# Designing a minibinder against oxidized purine nucleoside triphosphate hydrolase

The target is a bacterial oxidized purine nucleoside triphosphate hydrolase.

Target sequence: MKIDWERWVPKDRAVLTFIRCAGRLLLIVKKRGLGQGKVNAPGGRIEASETPEQAAVRETREEVGLTPAGLRAAGCLDFAFADGYSLSCRVFTADGFSGVLTETDEAAPFWCAETDIPYDRMWADDRLWIPLMLDGKGFEGRFIFDGDRMLWHRLTITRQ

Starting binder sequence: MSELDRDFSGMSPEELEAEFDRVDGELFRRYGGSDNPKAFWEYVRFNNALSRLVEEALRAKRR

Modelled complex:
Amino acid sequence: MKIDWERWVPKDRAVLTFIRCAGRLLLIVKKRGLGQGKVNAPGGRIEASETPEQAAVRETREEVGLTPAGLRAAGCLDFAFADGYSLSCRVFTADGFSGVLTETDEAAPFWCAETDIPYDRMWADDRLWIPLMLDGKGFEGRFIFDGDRMLWHRLTITRQ
Amino acid sequence: MSELDRDFSGMSPEELEAEFDRVDGELFRRYGGSDNPKAFWEYVRFNNALSRLVEEALRAKRR
């Protein structure tokens, strides 16, 4: 499988939002959709009328009941799947939040120690870029997947 | 888990954070590292419930 990344256009655009508080990340177990059963962060597709930041706030509220504060863009991840699906994801961190943490039909949330991230329950790429995110670095990643198996990747530090 | 029945009202904010870390660390060691999917779900839900009890205790101190 070869991708012309210069001309690549994703089928979907999405966001992920990592709220950081007291040495912990807010993570979820996904109940539905792509990656059902995996650990991830709150996130989802960007709607046509939204900025990525607006989608990050909306999806976090919808999935876990929290409104993130102090959003900062951390990186961008491009995924091509062997079945022809594709997704470009904008990654945010947040240093605060408001609201009451709630399990929803979409997600079961939990506060995960940054030192004990359960990478074996996550997509295979997460262990490559989450450490960069936690270290405050900017990044761009490109990944090719066949189901859950990462076939190829390229990861570039874009800041610091 | 008997940790969810505890009264946190006498703890300072610093004590609440430390107690959350202690209890969560024990729960993660017992359930969170298991290959059993059911045990991991129990950890996730206990973590959420514990964090809400701690949050409620923190809010009560602002009154």

Every structure and binding change below is a model's prediction for that variant, not a measurement.

## Step 1: D35G and F40W

With D35G and F40W, the binder is predicted to fall far short of the reference, meaning the best design so far, here the starting one. No reliable pose emerges. The binder's loop residue Asp35 only grazes target Arg121, but Phe40, in helix 2, nestles among target Val29, Val39, Phe110 and Arg121. A larger indole ring may not fit there.

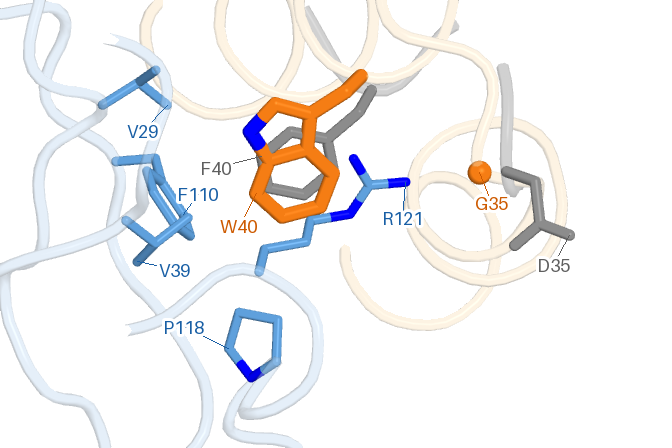
F40W and D35G near target Val29, Val39, Phe110 and Arg121, with old side chains gray, new ones orange and target residues blue. These views use one predicted model apiece and draw its polar contacts as dashes; only those that persist from model to model count as bonds in the text.

## Step 2: E17D and W41A

For E17D with W41A, predicted binding deteriorates. In helix 1, Asp17 gains a salt bridge and a backbone hydrogen bond to target Arg24, though binder Asp24 loses its hold on that arginine. In helix 2, Trp41 covers target Val29, Lys31 and Ala108, whereas alanine makes no lasting contact. The lost nonpolar cover plausibly outweighs the new polar links.

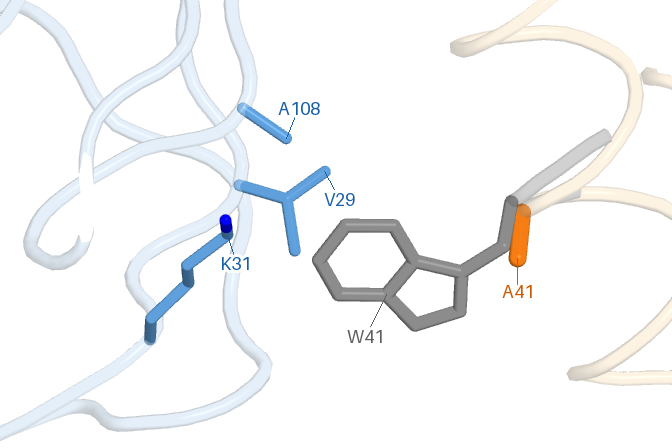
W41A beside target Val29, Lys31 and Ala108.

## Step 3: N47K and N48D

N47K and N48D together yield a much looser predicted binder, with no dependable pose. In the reference, these helix 2 asparagines hydrogen-bond to a target strand, Asn47 to the backbone of Trp111 and Asn48 to that of Pro109. Charged groups are costly to strip of water, which may make them poor substitutes here.

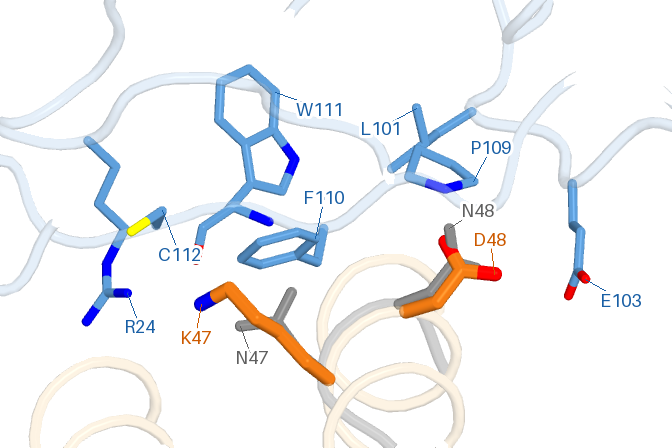
N47K and N48D, laid onto the reference pose, near target Pro109, Phe110 and Trp111.

## Step 4: D35G and N48T

The binder with D35G and N48T is predicted to underperform the reference. Thr48 keeps the hydrogen bond to target Pro109 and reaches Leu101, but binder Asp24 and Phe28 lose their packing against target Arg24 and Asp116. Gly35 still grazes Arg121. Since a pose survives with this glycine, F40W becomes the likelier cause of the result in step 1.

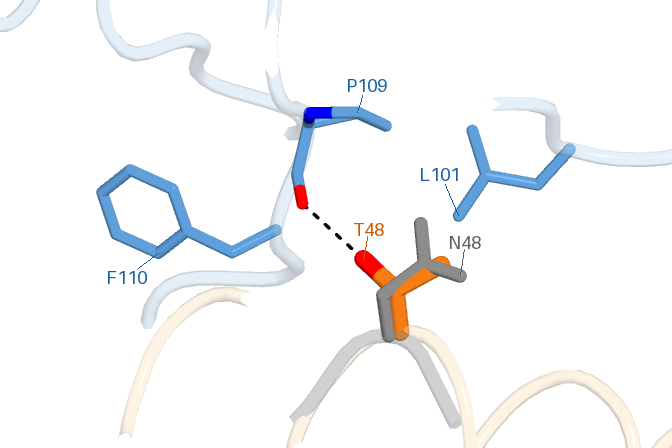
N48T beside target Leu101, Pro109 and Phe110.

## Step 5: F28W and N48L

F28W with N48L gives a far better binder in the prediction. Trp28, in helix 1, rests against target Asp116 as phenylalanine does. Leu48 gives up the backbone hydrogen bond and lies against target Leu101, Glu103 and Pro109. Burying leucine on this partly nonpolar patch is an attractive explanation, though the larger ring at 28 may also contribute. Both mutations are carried forward into the new reference.

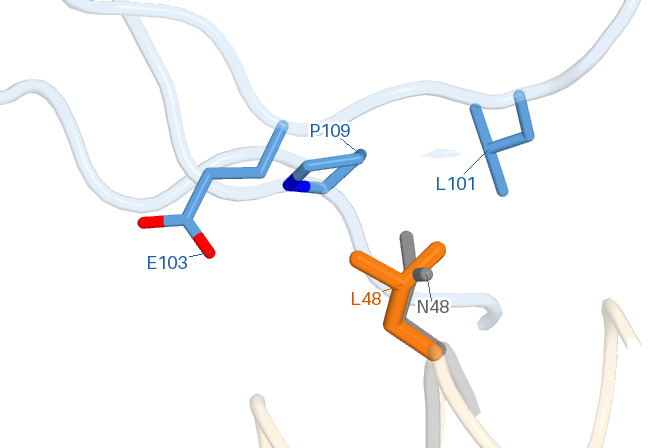
N48L among target Leu101, Glu103 and Pro109.

## Step 6: V44W and R59Q

With V44W and R59Q, the binder is expected to perform far below the reference, and its placement is uncertain. Arg59, late in helix 2, only brushes target Gly99 and Val100. Val44, earlier in that helix, fits against target Val29, Ala108 and Phe110, where tryptophan probably demands too much room.

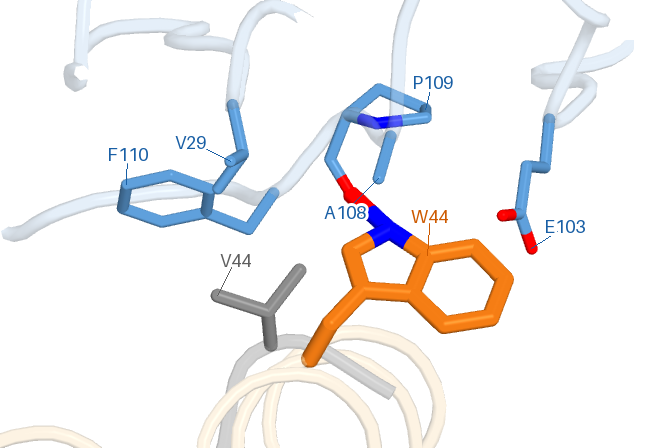
V44W against target Val29, Ala108 and Phe110.

## Step 7: F20E and R59I

For F20E with R59I, predicted binding deteriorates sharply. Phe20, in helix 1, lies against target Arg24, and glutamate turns that contact into a salt bridge. Ile59 has no steady partner. An exposed ion pair competes with water and may be worth less than an aromatic face laid against arginine.

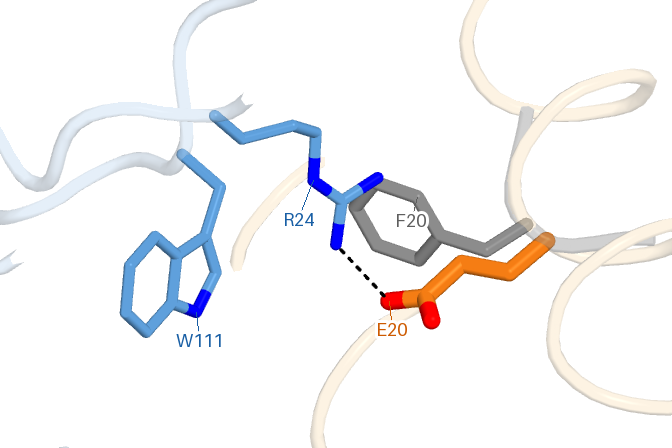
F20E near target Arg24 and Trp111.

## Step 8: F20L and S51N

F20L and S51N yield a far looser binder in the model, which finds no convincing pose. Leucine keeps position 20 nonpolar but lacks the flat ring that meets target Arg24. Ser51, in helix 2, only skims target Leu101 and Trp111, and a larger polar group may suit them poorly. Either mutation could be responsible.

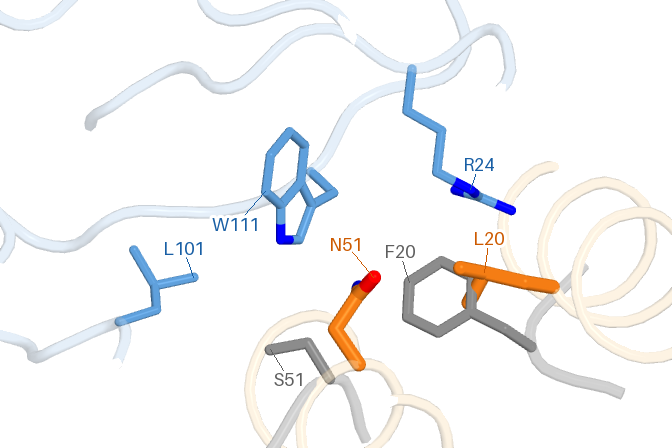
F20L and S51N near target Arg24, Leu101 and Trp111.

## Step 9: L48N and S51M

The binder with L48N and S51M is predicted to trail the reference by a wide margin. Asn48 recovers its hydrogen bond to target Pro109 but surrenders leucine's packing, while Met51 settles against target Trp111. This supports a preference for leucine at 48, although the accompanying methionine prevents a clean test.

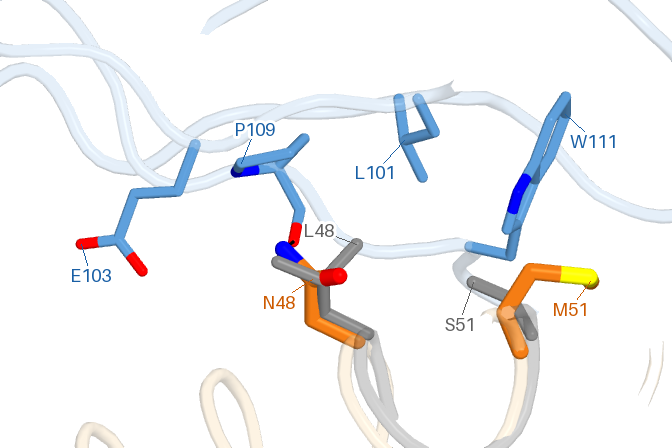
L48N and S51M near target Leu101, Glu103, Pro109 and Trp111.

## Step 10: D24N and N36S

D24N with N36S makes a better predicted binder. In helix 1, Asn24 trades aspartate's salt bridge with target Arg24 for a hydrogen bond to the backbone of target Trp111. Unlike a carboxylate, its amide can donate as well as accept such bonds. Binder Glu17 now engages Arg24 through a salt bridge and a backbone hydrogen bond.

In the loop, Asn36 only grazes target Arg121, whereas Ser36 hydrogen-bonds to it through its own backbone. The two mutations cannot be credited separately, and both join the reference.

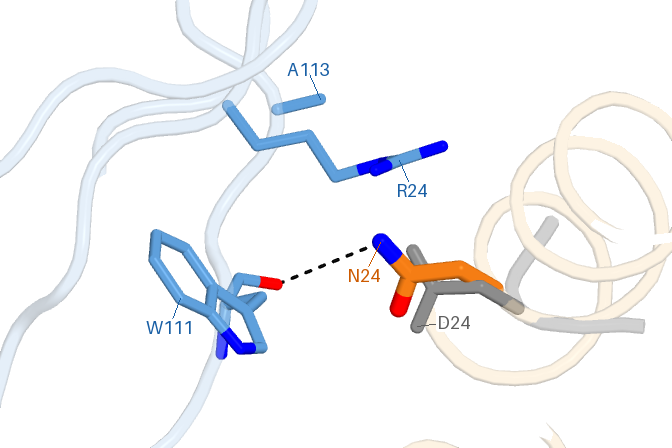
D24N near target Arg24, Trp111 and Ala113.

## Step 11: E17H and Y43R

With E17H and Y43R, the binder is predicted to lag far behind the reference, without a trustworthy pose. Histidine removes the negative charge that pairs with target Arg24. Arginine replaces the helix 2 tyrosine that leans on target Phe110. Both changes plausibly weaken a good chemical match.

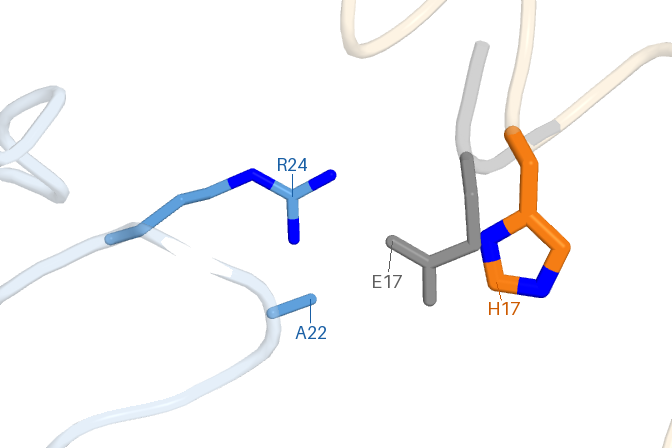
E17H, laid onto the reference pose, near target Ala22 and Arg24.

## Step 12: N24Y and P37R

For N24Y with P37R, modelled binding drops steeply. Tyr24 lies against target Arg24 instead of bonding to the Trp111 backbone. Binder Glu17 also loses its backbone hydrogen bond to Arg24, and Phe20 its contact with Trp111, suggesting that the ring crowds its neighbours. Position 37, at the start of helix 2, only brushes target Arg121 with either residue.

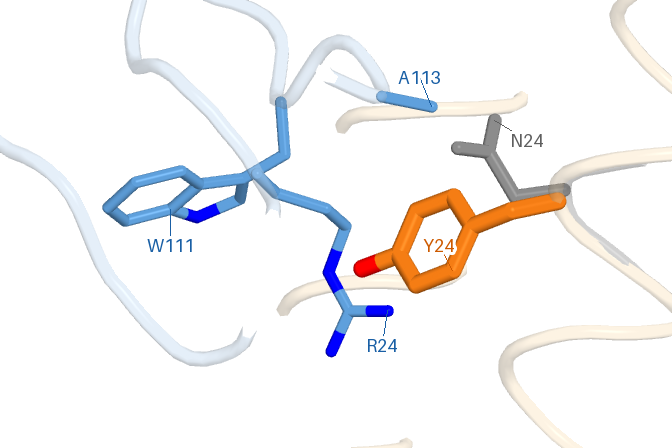
N24Y near target Arg24, Trp111 and Ala113.

## Step 13: F20Q and W41I

F20Q and W41I yield a much weaker predicted binder. Phe20 spans target Arg24 and Trp111, but glutamine scarcely reaches the arginine. Ile41 loses tryptophan's contacts with target Val29 and Ala108. The polar links from binder Glu17 and Asn24 vanish too, so the large rings may help hold other residues in place.

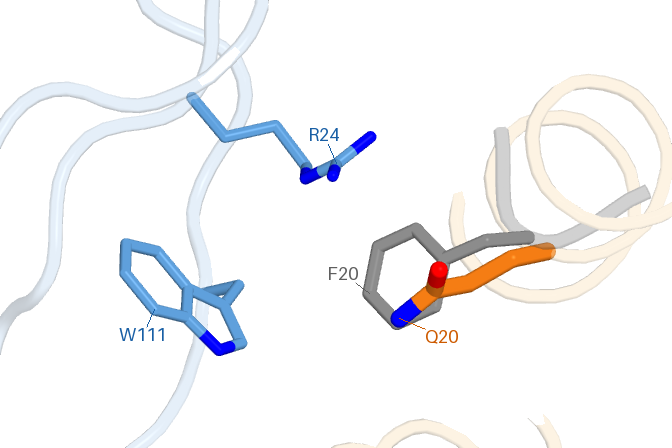
F20Q beside target Arg24 and Trp111.

## Step 14: E17D and V44M

The binder with E17D and V44M is expected to underperform the reference badly, and it has no well-defined pose. Aspartate keeps the charge facing target Arg24 and can pair with it, as step 2 shows. Suspicion therefore falls more on methionine, which may be too long for valine's seat against target Val29, Ala108 and Phe110.

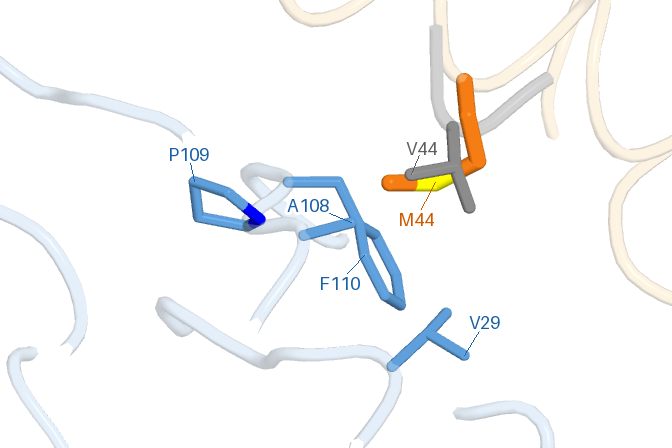
V44M, laid onto the reference pose, near target Val29, Ala108 and Phe110.

## Step 15: V44T and R52Y

V44T with R52Y gives a far worse binder in the prediction, and no credible pose. Threonine has nearly valine's shape but brings a hydroxyl into a nonpolar site. Tyrosine replaces Arg52 of helix 2, which hydrogen-bonds to the backbone of target Leu101. Either change could be costly.

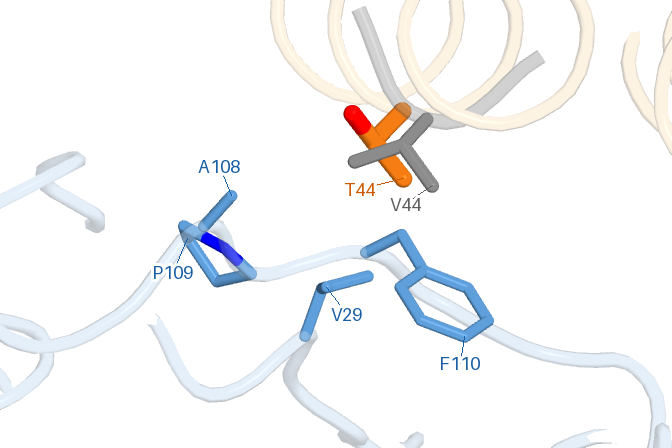
V44T near target Val29, Ala108 and Phe110.

## Step 16: V44I and R52S

With V44I and R52S, the binder is predicted to fall well below the reference. Ile44 still meets target Val29 and Phe110 but not Ala108, and the short Ser52 loses the bond to Leu101. Binder Phe40 slips off target Phe110 and Pro118, and Ser36 releases Arg121. Even one added carbon at 44 may shift the helix, though serine could also be the cause.

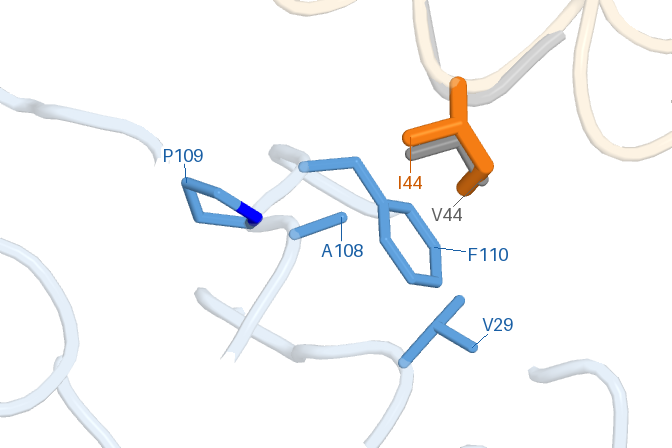
V44I against target Val29, Ala108 and Phe110.

## Step 17: R45Y and R52W

For R45Y with R52W, computed binding worsens greatly. In helix 2, Arg45 only grazes target Glu103, whereas tyrosine packs against it and forms a hydrogen bond. Trp52 retains a bond to the backbone of target Leu101. Binder Leu48 loses target Pro109, but the contacts otherwise do little to explain so large a drop.

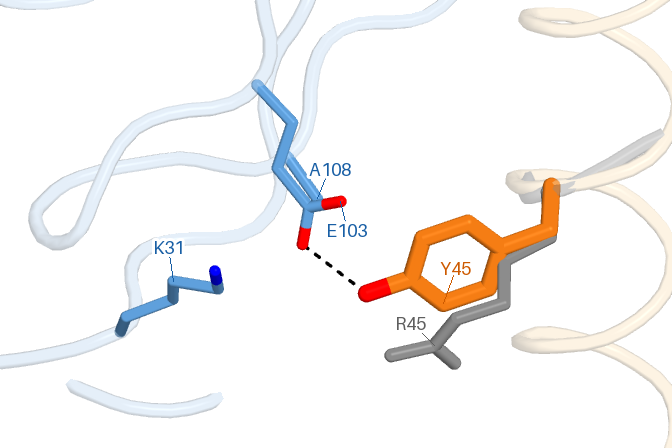
R45Y near target Lys31, Glu103 and Ala108.

## Step 18: E17D and N47E

E17D and N47E yield a far looser predicted binder, in a different pose. Asp17 pairs with target Arg154 instead of Arg24, and Glu47 meets target His153. In the reference, Asn47 lies against target Phe110 and Trp111 and bonds to the latter's backbone. As with lysine in step 3, a charge at 47 may be incompatible with that site.

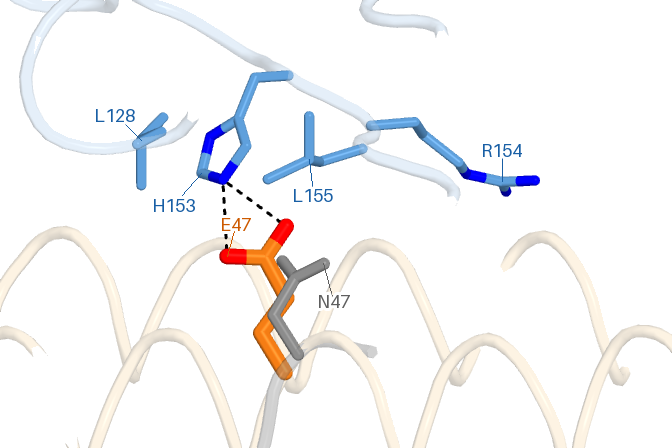
N47E near target His153 and Arg154, with the old binder laid onto the new pose.

## Step 19: Y43K and R52F

The binder with Y43K and R52F is predicted to be far weaker than the reference. Lys43 loses tyrosine's contact with target Phe110. Phe52, whose side chain cannot form a conventional hydrogen bond, loses the link to target Leu101 and just skims Val100. Binder Trp28 moves from target Asp116 to Phe110, and Ser34 and Ser36 let go of Arg121, suggesting a wider disturbance.

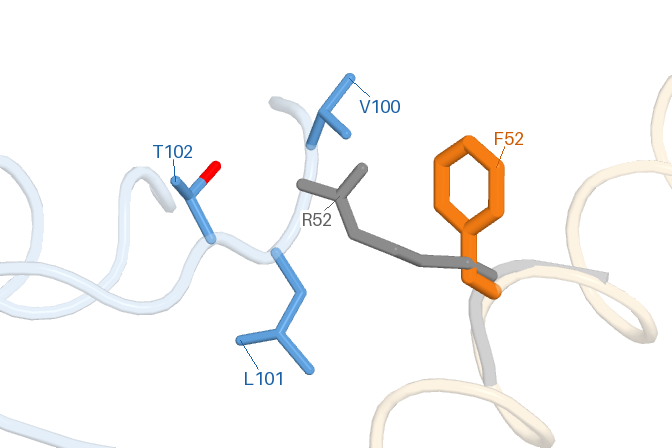
R52F near target Val100, Leu101 and Thr102.

## The best design

The best design is the reference from step 10, carrying D24N, F28W, N36S and N48L. It is predicted to bind far better than the starting design, with a confidently modelled interface.

Final binder sequence: MSELDRDFSGMSPEELEAEFDRVNGELWRRYGGSDSPKAFWEYVRFNLALSRLVEEALRAKRR

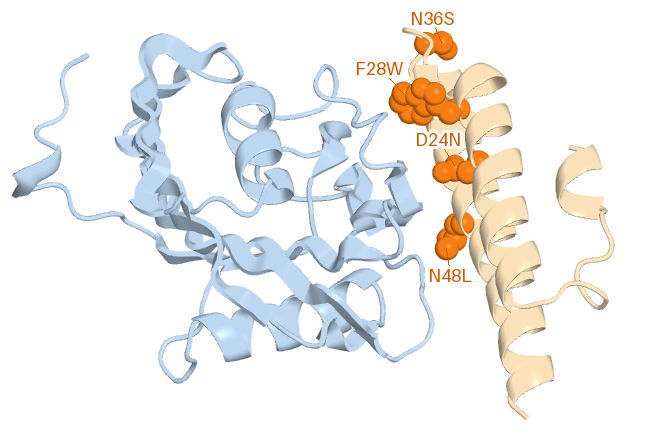
The whole final complex, with the target pale blue, the binder pale orange and the side chains that differ from the start as orange spheres.

## What this target wants from a binder

Because the mutations come in pairs, preferences at single positions are inferences. The predictions favor a closely fitted, nonpolar face on helix 2. Binder Phe40, Trp41 and Tyr43 supply aromatic rings around a compact Val44, together covering target Val29, Val39, Ala108, Phe110 and Pro118. Leu48 extends that face to target Leu101 and Pro109.

On helix 1, they favor an aromatic Phe20 against target Arg24 and Trp111, with acidic Glu17 and Asp21 pairing with the arginine, and Trp28 against target Asp116. Neutral amides at binder positions 24 and 47 bond to the target's Trp111 backbone. Binder Arg52 reaches the backbone of target Leu101, while the loop backbone at Ser34 and Ser36 holds target Arg121.

The predictions argue against extra bulk at binder positions 24 and 40, larger or polar residues at 44, charges at 47, and losing the rings at 20, 41 and 43 or the arginine at 52. They also give little reason to trade fitted packing for a new salt bridge or hydrogen bond.